Designing an antibody Fv against a PqqD family protein

A lone histidine, the only one in the target sequence, sits on a helix among charged and polar neighbours at the site explored here. The target is a PqqD family protein from Bacteroidota, possibly just one domain of it, and the binder is an antibody Fv. Every structure and binding effect described is a computational prediction, and none has been measured.

Target sequence: MRELLMRILRKKQNLVARRVGDEYILVPVVNKVAEMDKVYTLNEVGAFIWDQIDGKKTVDEIIQAVTHQYEVKRIIAQDDVINFIKKTENIILN

Starting design: VH: QVQLQQPGAELVKPGASVKLSCKASGYTSLYPQDHWVKQRPGRGLEWIGRIQTDSGRTKYNEKFKSKATLTVDKPSSTAYMQLSSLTSEDSAVYYCARIDLRRVFALGYWGQGTTLTVSS VL: QAVVTQESALTTSPGETVTLTCRSSTGFDSTDSYVNWVQEKPDHLFTGLIGGTSKRVPGVPARFSGSLIGDKAALTITGAQTEDEAIYFCALYSDNIYVFGGGTKLTVL

The predicted pose of the binder on its target:
């Protein structure tokens, strides 16, 4: 856990983010073609977490951002961020 | 240059209400939070509350829940704090300070404060 | 609610290293609480120095650093300058609220 909290995450390149209705969608683009069968759909909290992945914040700092934005206990924010990382492991870099 | 603009002074009578403004300019933040802080001479700083400009969500210090109301006007990039039922205890300098959640989690940028005088 | 305590005053000299401390009645848990450091200069000029306990605000001189030392949060000024004469506040972020300390007046002679 402590080692994960100190990690700095980066987004893989060639992703397009779009808002479709109430959802936020990440689409991988390979050779200028959207891979629509590999779409990631994010709710509001997921979209916020994604926006916090900037290659500068540690995972701990992203969890802190969630507590500021959503006024939740640290343990809840931590669970949300860790679950987000697991679900998006194929589009983030460590 | 100051990036948070506040009026320098307000003079009001006891029992009235006042609405203090904090206009942000310059760099556009994605997830800004505007925090409000009270300073009286010799009494240090008291955190009043904060408002998220993207959602309007607020959190208040319990001490100030019945005194202060925070709002934001997104088109003008202006945060407001209304203080109600003013007494001499409300005479103070009031600051807005900004946190941008995409950056360091610090009260990094402060307005120059509004001096509120509550006097009959 | 936490009570946050700071030295009321400290004196240092140009070029010296000085450490200001900040203690909380509820303690510091690095996973549940974070410390901000803010500088007040004359005429109500406030500048944030440190957030998240140890991260400098962009543009803040490298001589300012934040850390935890024992049961206290610390602001260390390595090689103090005459312009560092100011009042320094810590603010504890915990349970989605901020609590300020009483401030430390730093004199640089």
């Amino acid at each position: 856990m402590r080692e994960l909290l100190m990690r700095i995450l980066r987004k893989k390149q060639n992703l397009v983010a779009r808002r479709v209705g109430d959802e936020y969608i990440l689409v991988p683009v390979v050779n200028k073609v959207a891979e629509m069968d590999k779409v990631y759909t994010l709710n509001e909290v997921g979209a916020f977490i994604w926006d916090q992945i900037d290659g500068k914040k540690t995972v701990d700092e992203i969890i802190q951002a969630v507590t500021h934005q959503y006024e939740v206990k640290r343990i809840i924010a931590q669970d949300d961020v860790i679950n987000f990382i697991k679900k998006t492991e194929n589009i983030i870099l460590n | 240059q100051v990036q948070l603009q506040q009026p320098g002074a307000e003079l009001v009578k006891p029992g009235a209400s006042v609405k203090l403004s904090c206009k942000a300019s310059g760099y556009t933040s994605l997830y800004p939070q505007d925090h409000w802080v009270k300073q009286r001479p010799g009494r240090g700083l008291e955190w009043i509350g904060r408002i998220q400009t993207d959602s309007g969500r607020t959190k208040y210090n319990e001490k100030f829940k019945s005194k202060a109301t925070l709002t934001v006007d997104k088109p003008s990039s202006t945060a407001y704090m209304q203080l109600s039922s003013l007494t001499s205890e409300d005479s103070a300098v009031y600051y807005c300070a900004r946190i941008d959640l995409r950056r360091v989690f610090a009260l990094g940028y402060w307005g120059q404060g509004t001096t509120l005088t509550v006097s009959s | 609610q936490a009570v946050v305590t700071q030295e009321s005053a400290l004196t240092t000299s140009p070029g010296e290293t000085v450490t200001l401390t900040c203690r909380s009645s509820t303690g510091f848990d690095s996973t549940d609480s974070y410390v901000n450091w803010v500088q007040e200069k004359p005429d109500h000029l406030f500048t944030g120095l440190i957030g998240g306990t140890s991260k400098r605000v962009p543009g803040v001189p490298a001589r300012f650093s934040g850390s935890l030392i024992g049961d206290k949060a610390a602001l260390t000024i390595t090689g103090a300058q005459t312009e560092d004469e100011a009042i320094y506040f810590c603010a504890l972020y915990s349970d989605n609220i901020y609590v300020f300390g009483g401030g430390t007046k730093l004199t640089v002679l």

Binder residues are marked HC (heavy chain) or LC (light chain) and numbered sequentially along each chain, without an antibody numbering scheme. Unmarked residues belong to the target. Each trial is built on, and compared with, the best design up to that point, called the current lead.

1. What does LC K55->R do in CDR-L2? The starting design has no reliable pose, so the lysine's partners are unknown. The modelled interface improves, and this variant becomes the current lead. The arginine forms a salt bridge with target E61 and a hydrogen bond to the backbone of K56. Its broad guanidinium group offers several hydrogen bond donors, which probably lets it hold both at once.

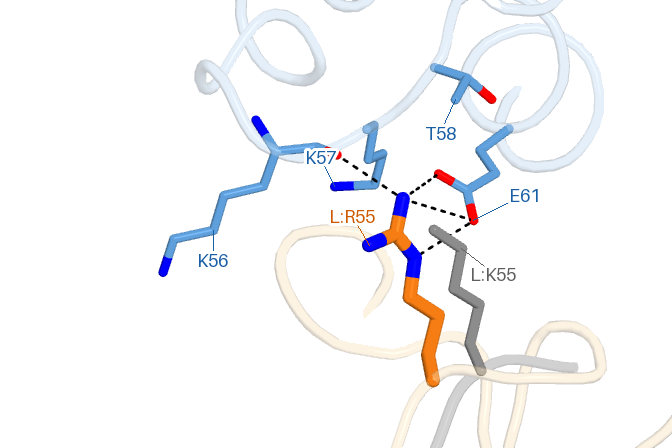
LC K55->R with target K56, K57, T58 and E61; close-ups show the old side chain in gray, the new one in orange and target residues in blue. Throughout, dashed lines are the polar contacts of just the one model drawn; the text goes by what most predictions agree on, which may be fewer bonds.

2. How do HC D54->Y and HC R102->Y fare together? The aspartate in CDR-H2 grazes target Q69, and the arginine in CDR-H3 brushes target D51, Q52, D54 and K57. Predicted binding is far weaker, and both replacements are dropped. The variant has no dependable pose. Two large rings may fit these polar surroundings poorly, but their effects cannot be separated.

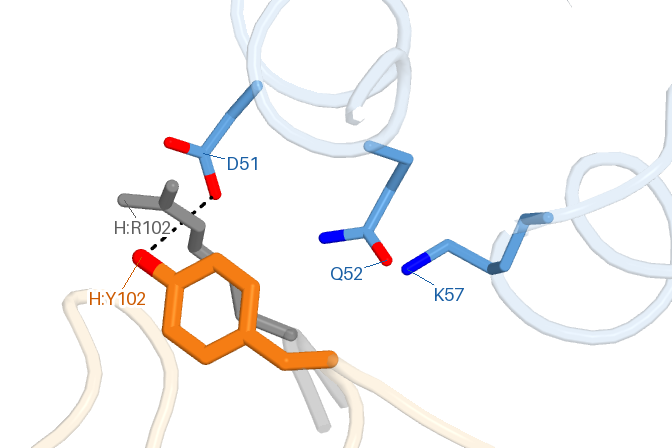
HC R102->Y with target D51, Q52 and K57.

3. What happens with HC F105->P in CDR-H3? The phenylalanine lies against target K57, E61, Q64 and A65. By the score the variant is superior, and it takes over as the current lead. Proline packs only against Q64, but HC L101 now reaches A65, LC Y34 hydrogen bonds to R74, and LC Y93 bonds to the backbone of T67. HC Q52 loses its hydrogen bond to Q69. A smaller, stiffer residue may let the surrounding loops settle closer to the target.

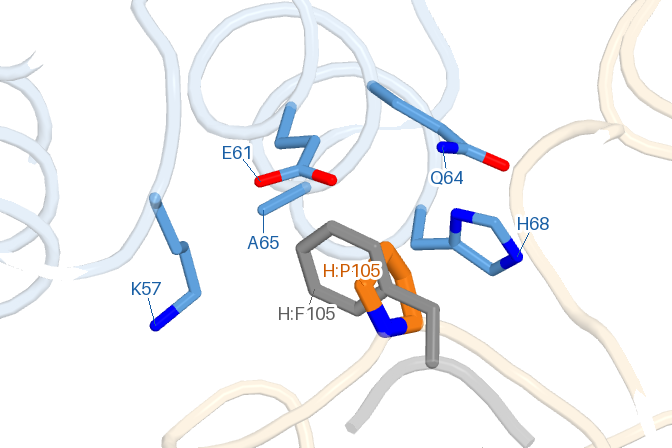
HC F105->P with target K57, E61, Q64, A65 and H68.

4. What does reversing a charge with LC D32->K do? This CDR-L1 aspartate has only glancing contact with target R74. The modelled interface deteriorates sharply, so the aspartate stays. No convincing pose remains. A likely cause is repulsion between the new positive charge and R74.

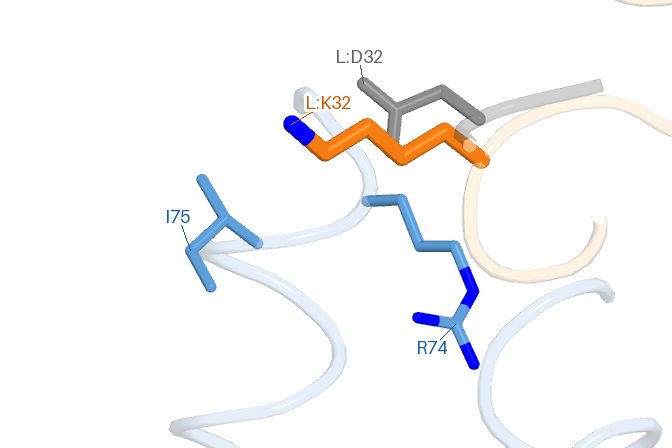
LC D32->K, laid onto the earlier design's pose, with target R74 and I75.

5. Does HC T58->R make a difference? The threonine, in CDR-H2, just skims target E71. Predicted binding is about the same, and the current lead stands. The arginine also does no more than skim E71. An opposite charge nearby seems to add little when the side chain forms no salt bridge.

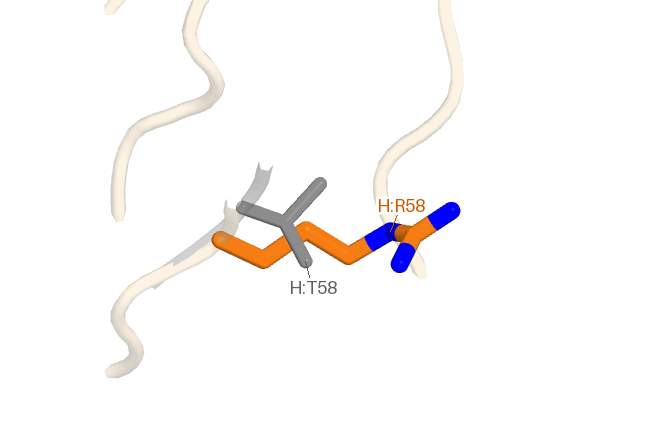
HC T58->R, with no target residue close enough to be drawn.

6. What comes of adding a side chain through LC G52->L? The CDR-L2 glycine makes faint contact with target Q64. The replacement is expected to hurt and is set aside. Leucine packs against E61, but three heavy-chain contacts disappear: HC Q33 with H68, HC L101 with A65 and HC P105 with Q64. The added bulk probably props the binder away from the helix.

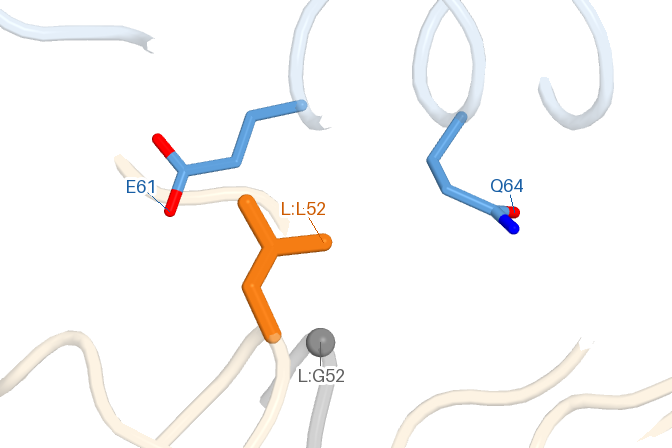
LC G52->L with target E61 and Q64.

7. What is the effect of LC Y34->F, which removes a hydroxyl in CDR-L1? The tyrosine hydrogen bonds to target D60 and R74 and packs against both, as well as Q64. Predicted binding is weaker, so tyrosine is retained. Phenylalanine still packs against Q64 and R74 but makes neither hydrogen bond. LC Y93 and LC N96 also lose their bonds to the backbones of H68 and V72, respectively. A ring with no polar tip seems a poor match for this charged patch.

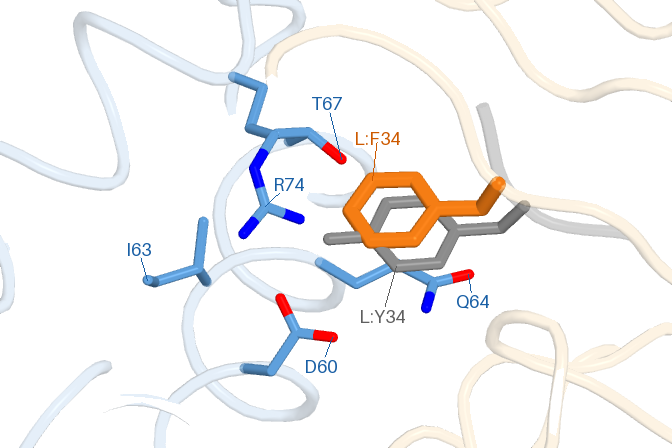
LC Y34->F with target D60, I63, Q64, T67 and R74.

8. How does HC L30->K play out in CDR-H1? The leucine only brushes target D51. The modelled interface improves, and the lysine joins the current lead. It forms a salt bridge with D51, giving that acid a partner that leucine could not supply. This apparently outweighs the loss of hydrogen bonds from LC Y93 to the T67 backbone and from LC N96 to the V72 backbone.

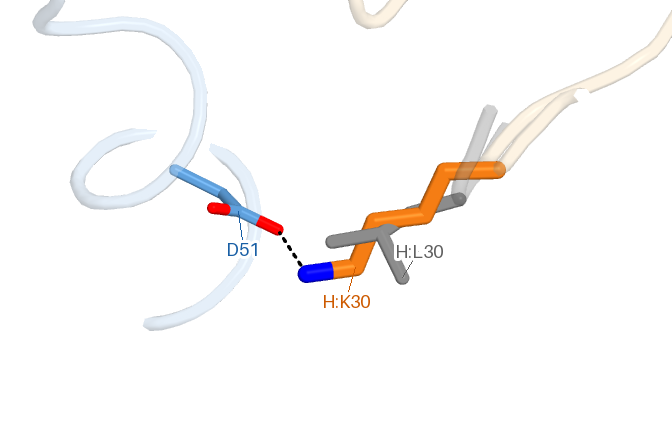
HC L30->K with target D51.

9. What follows from LC Y93->N in CDR-L3? The tyrosine rests against target Q64 and H68 and hydrogen bonds to T67. The variant is far inferior by the score and is discarded. Asparagine hydrogen bonds to H68 but provides none of the ring's packing. HC R50 gains contact with E71, while the HC K59 salt bridge to E71, LC Y34 packing against D60 and the LC Y98 bond to H68 all vanish. Such scattered losses suggest that the ring helps position both chains.

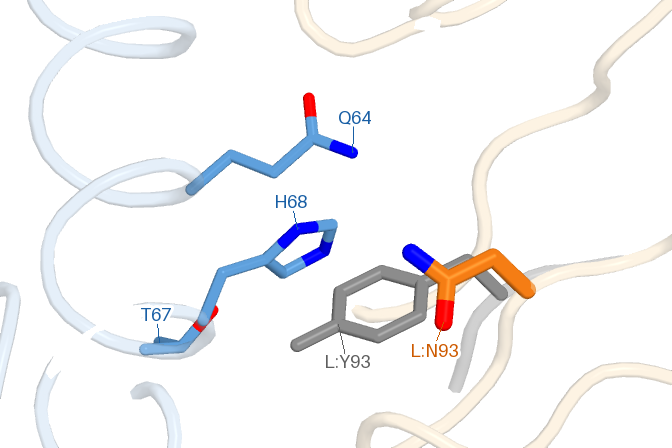
LC Y93->N with target Q64, T67 and H68.

10. Where does LC T31->F take the design? This CDR-L1 threonine hydrogen bonds to target R74 through its own backbone. Predicted binding weakens, and the replacement is not kept. Phenylalanine preserves that bond and adds packing against R2, L5 and D60. However, HC R50 loses a salt bridge with E71, and HC Q52 loses a bond to the Q69 backbone. Accommodating the ring may shift the binder at the heavy chain's expense.

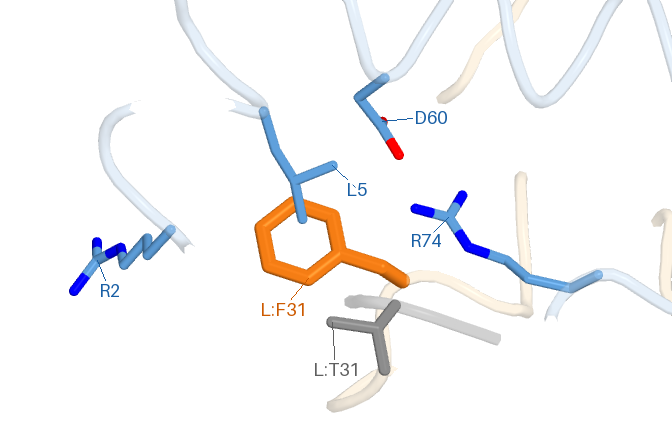
LC T31->F with target R2, L5, D60 and R74.

11. Does HC G108->E in CDR-H3 affect the prediction? The glycine has no lasting contact with the target. The replacement is expected to help and is carried forward. Glutamate makes no lasting contact either, so the contacts do not explain the gain.

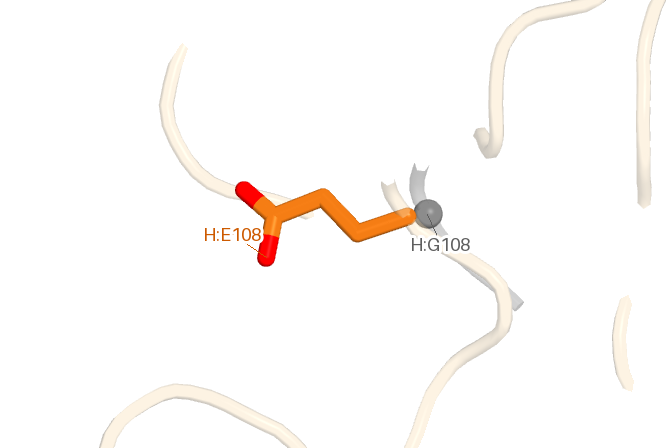
HC G108->E, with no target residue near enough to be drawn.

12. What results from pairing LC T31->Y with LC Y34->S? The threonine's backbone bonds to target R74, while the tyrosine bonds to D60 and R74 and packs against D60 and Q64. The modelled interface deteriorates, and neither is adopted. LC Y31 keeps the backbone bond, packs against R74 and Q78, and hydrogen bonds to Q78, whereas LC S34 merely grazes Q64. Packing of HC P105 against Q64 and of LC R55 against E61 is lost. As in trial 10, a ring at LC 31 may displace the binder, though this pair cannot establish that.

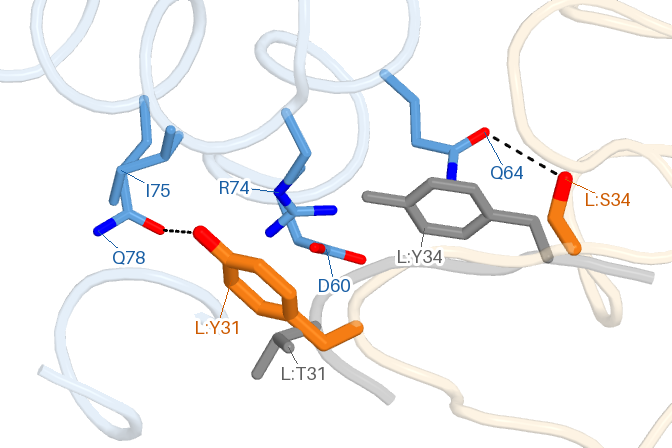
LC T31->Y and LC Y34->S with target D60, Q64, R74, I75 and Q78.

13. How does CDR-H3 respond to HC V104->P and HC L107->F? Neither old residue touches the target consistently. Predicted binding is stronger, and both enter the current lead. HC P104 packs against K57 and E61, while HC F107 stays clear of the target. H68 gains packing from HC P105 and a hydrogen bond from LC Y93. HC R102 loses a salt bridge with target D54 but also leaves the like charge of K57, and LC R55 stops packing against E61. Adjacent prolines may stiffen the loop in a useful shape, although either replacement could account for the gain.

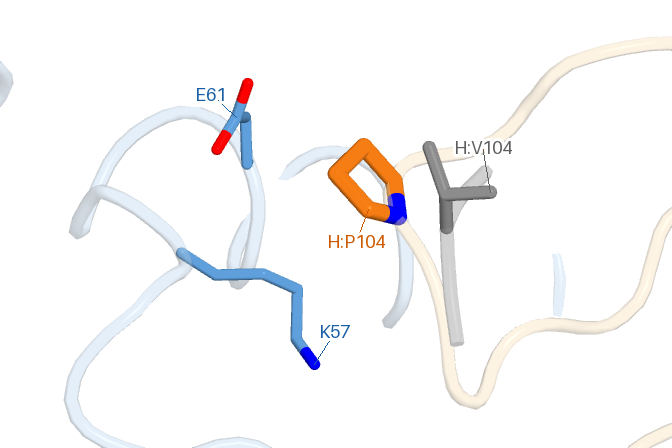
HC V104->P with target K57 and E61.

14. What does HC Q52->K change in CDR-H2? The glutamine hydrogen bonds to target Q69. By the score the two designs are about level, so the current lead remains. Lysine packs against Q69 and bonds to its backbone, and HC R57 gains a salt bridge with E71. Meanwhile HC R50 loses its bond to the H68 backbone, and HC K59 stops packing against E71. The gains and losses appear to cancel.

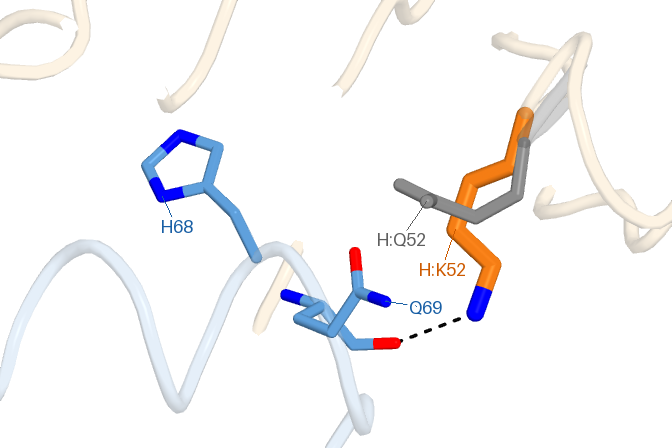
HC Q52->K with target H68 and Q69.

15. What about HC Q52->I, HC R102->N and LC S30->L together? The glutamine bonds to target Q69, the arginine's backbone bonds to K57, and the CDR-L1 serine grazes R2. The combination is expected to help and becomes the current lead. Isoleucine packs against Q69, asparagine keeps the backbone bond to K57, and leucine has no persistent target contact. HC R50 loses its bond to the H68 backbone. Better packing at Q69 or less positive charge near K57 could contribute, but no single replacement can be credited.

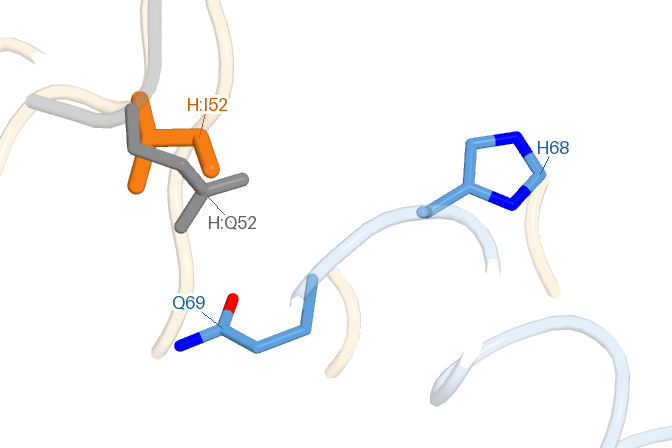
HC Q52->I with target H68 and Q69.

16. What happens when LC D32->L takes a charge away? The aspartate still makes only light contact with target R74. Predicted binding is essentially unchanged, and the replacement is not adopted. Leucine touches R74 just as lightly. The acid therefore looks dispensable, which suggests that the trouble in trial 4 comes from introducing a positive charge.

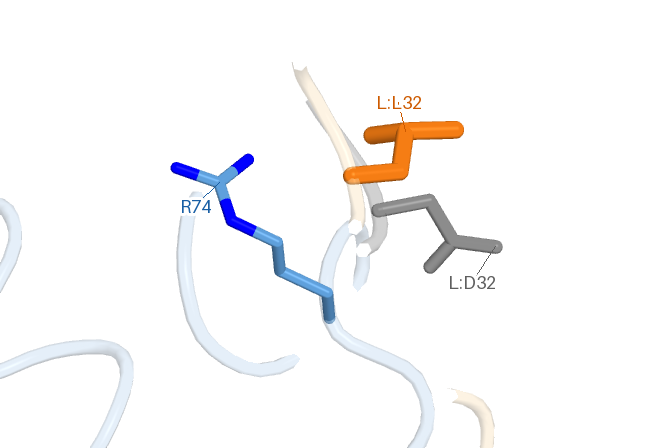
LC D32->L with target R74.

17. How does LC Y34->S fare on its own? The tyrosine bonds to target D60 and R74 and packs against them and Q64. The modelled interface is about as good as before, and the current lead keeps its tyrosine. Serine hydrogen bonds to Q64, and LC Y98 gains packing against H68. Unlike phenylalanine, serine has a hydroxyl to offer, which may compensate for the missing ring. This points toward LC T31->Y as the problem in trial 12, although the surrounding design has since changed.

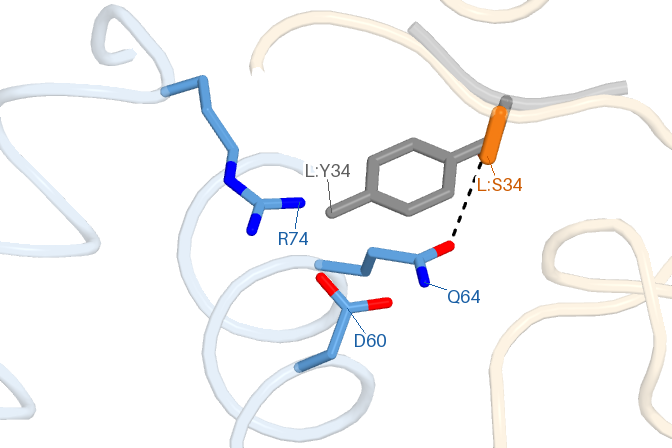
LC Y34->S with target D60, Q64 and R74.

18. What does HC P104->L do to CDR-H3? The proline sits against target K57 and E61. The variant is inferior by the score, so proline stays. Despite its size, leucine only brushes K57. LC Y98 gains packing against H68, but HC L101 loses its backbone bond to target Q52, and LC Y34 no longer packs against R74. Since valine also made no stable contact here, proline's constrained backbone probably matters more than hydrophobic bulk.

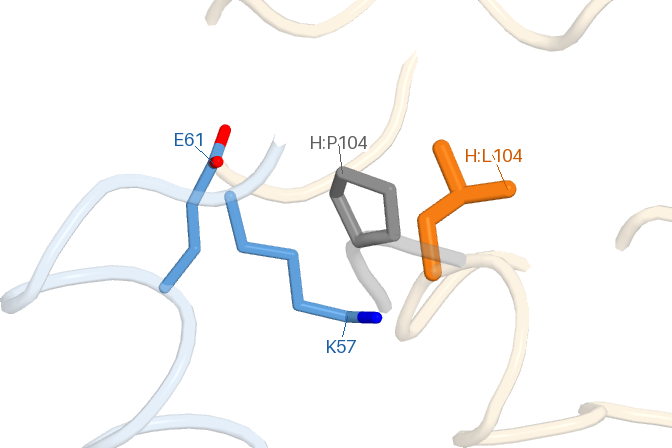
HC P104->L with target K57 and E61.

The best design overall comes from trial 15. It carries HC L30->K, HC Q52->I, HC R102->N, HC V104->P, HC F105->P, HC L107->F, HC G108->E, LC S30->L and LC K55->R. Its predicted binding is far stronger than that of the starting design, and its interface is modelled with confidence.

Final design: VH: QVQLQQPGAELVKPGASVKLSCKASGYTSKYPQDHWVKQRPGRGLEWIGRIITDSGRTKYNEKFKSKATLTVDKPSSTAYMQLSSLTSEDSAVYYCARIDLNRPPAFEYWGQGTTLTVSS VL: QAVVTQESALTTSPGETVTLTCRSSTGFDLTDSYVNWVQEKPDHLFTGLIGGTSRRVPGVPARFSGSLIGDKAALTITGAQTEDEAIYFCALYSDNIYVFGGGTKLTVL

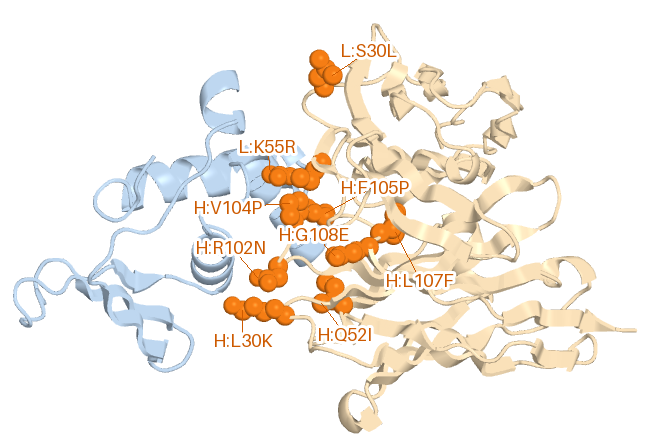
The whole final complex, with the target in pale blue, the binder in pale orange and side chains that differ from the start as orange spheres.

The predictions favor a binder that surrounds target H68 and its helix. HC Q33, HC L101, HC P105, LC Y93 and LC Y98 all meet the histidine, and the aromatic ring at LC 93 appears especially valuable. HC L101 also covers F48, A65 and Q69, beside HC Y31 on F48 and D51 and HC I52 on Q69. Prolines at HC 104 and 105 suit the surface formed by K57, E61, Q64 and H68.

Around this centre, the predictions favor positive side chains that reach the target's acids: HC K30 for D51, LC R55 for E61 and HC K59 for E71. LC 34 does best with a hydroxyl, from either tyrosine or serine. Hydrogen bonds from the HC N102 and LC T31 backbones, and from LC N96 to the backbones of T67 and V72, complete the rim.

The models argue against a positive charge at LC 32 near R74, bulk at LC 52, large rings at LC 31, and tyrosines at HC 54 and 102 together. A new local contact tends to be favored only when the fit along the central helix survives it.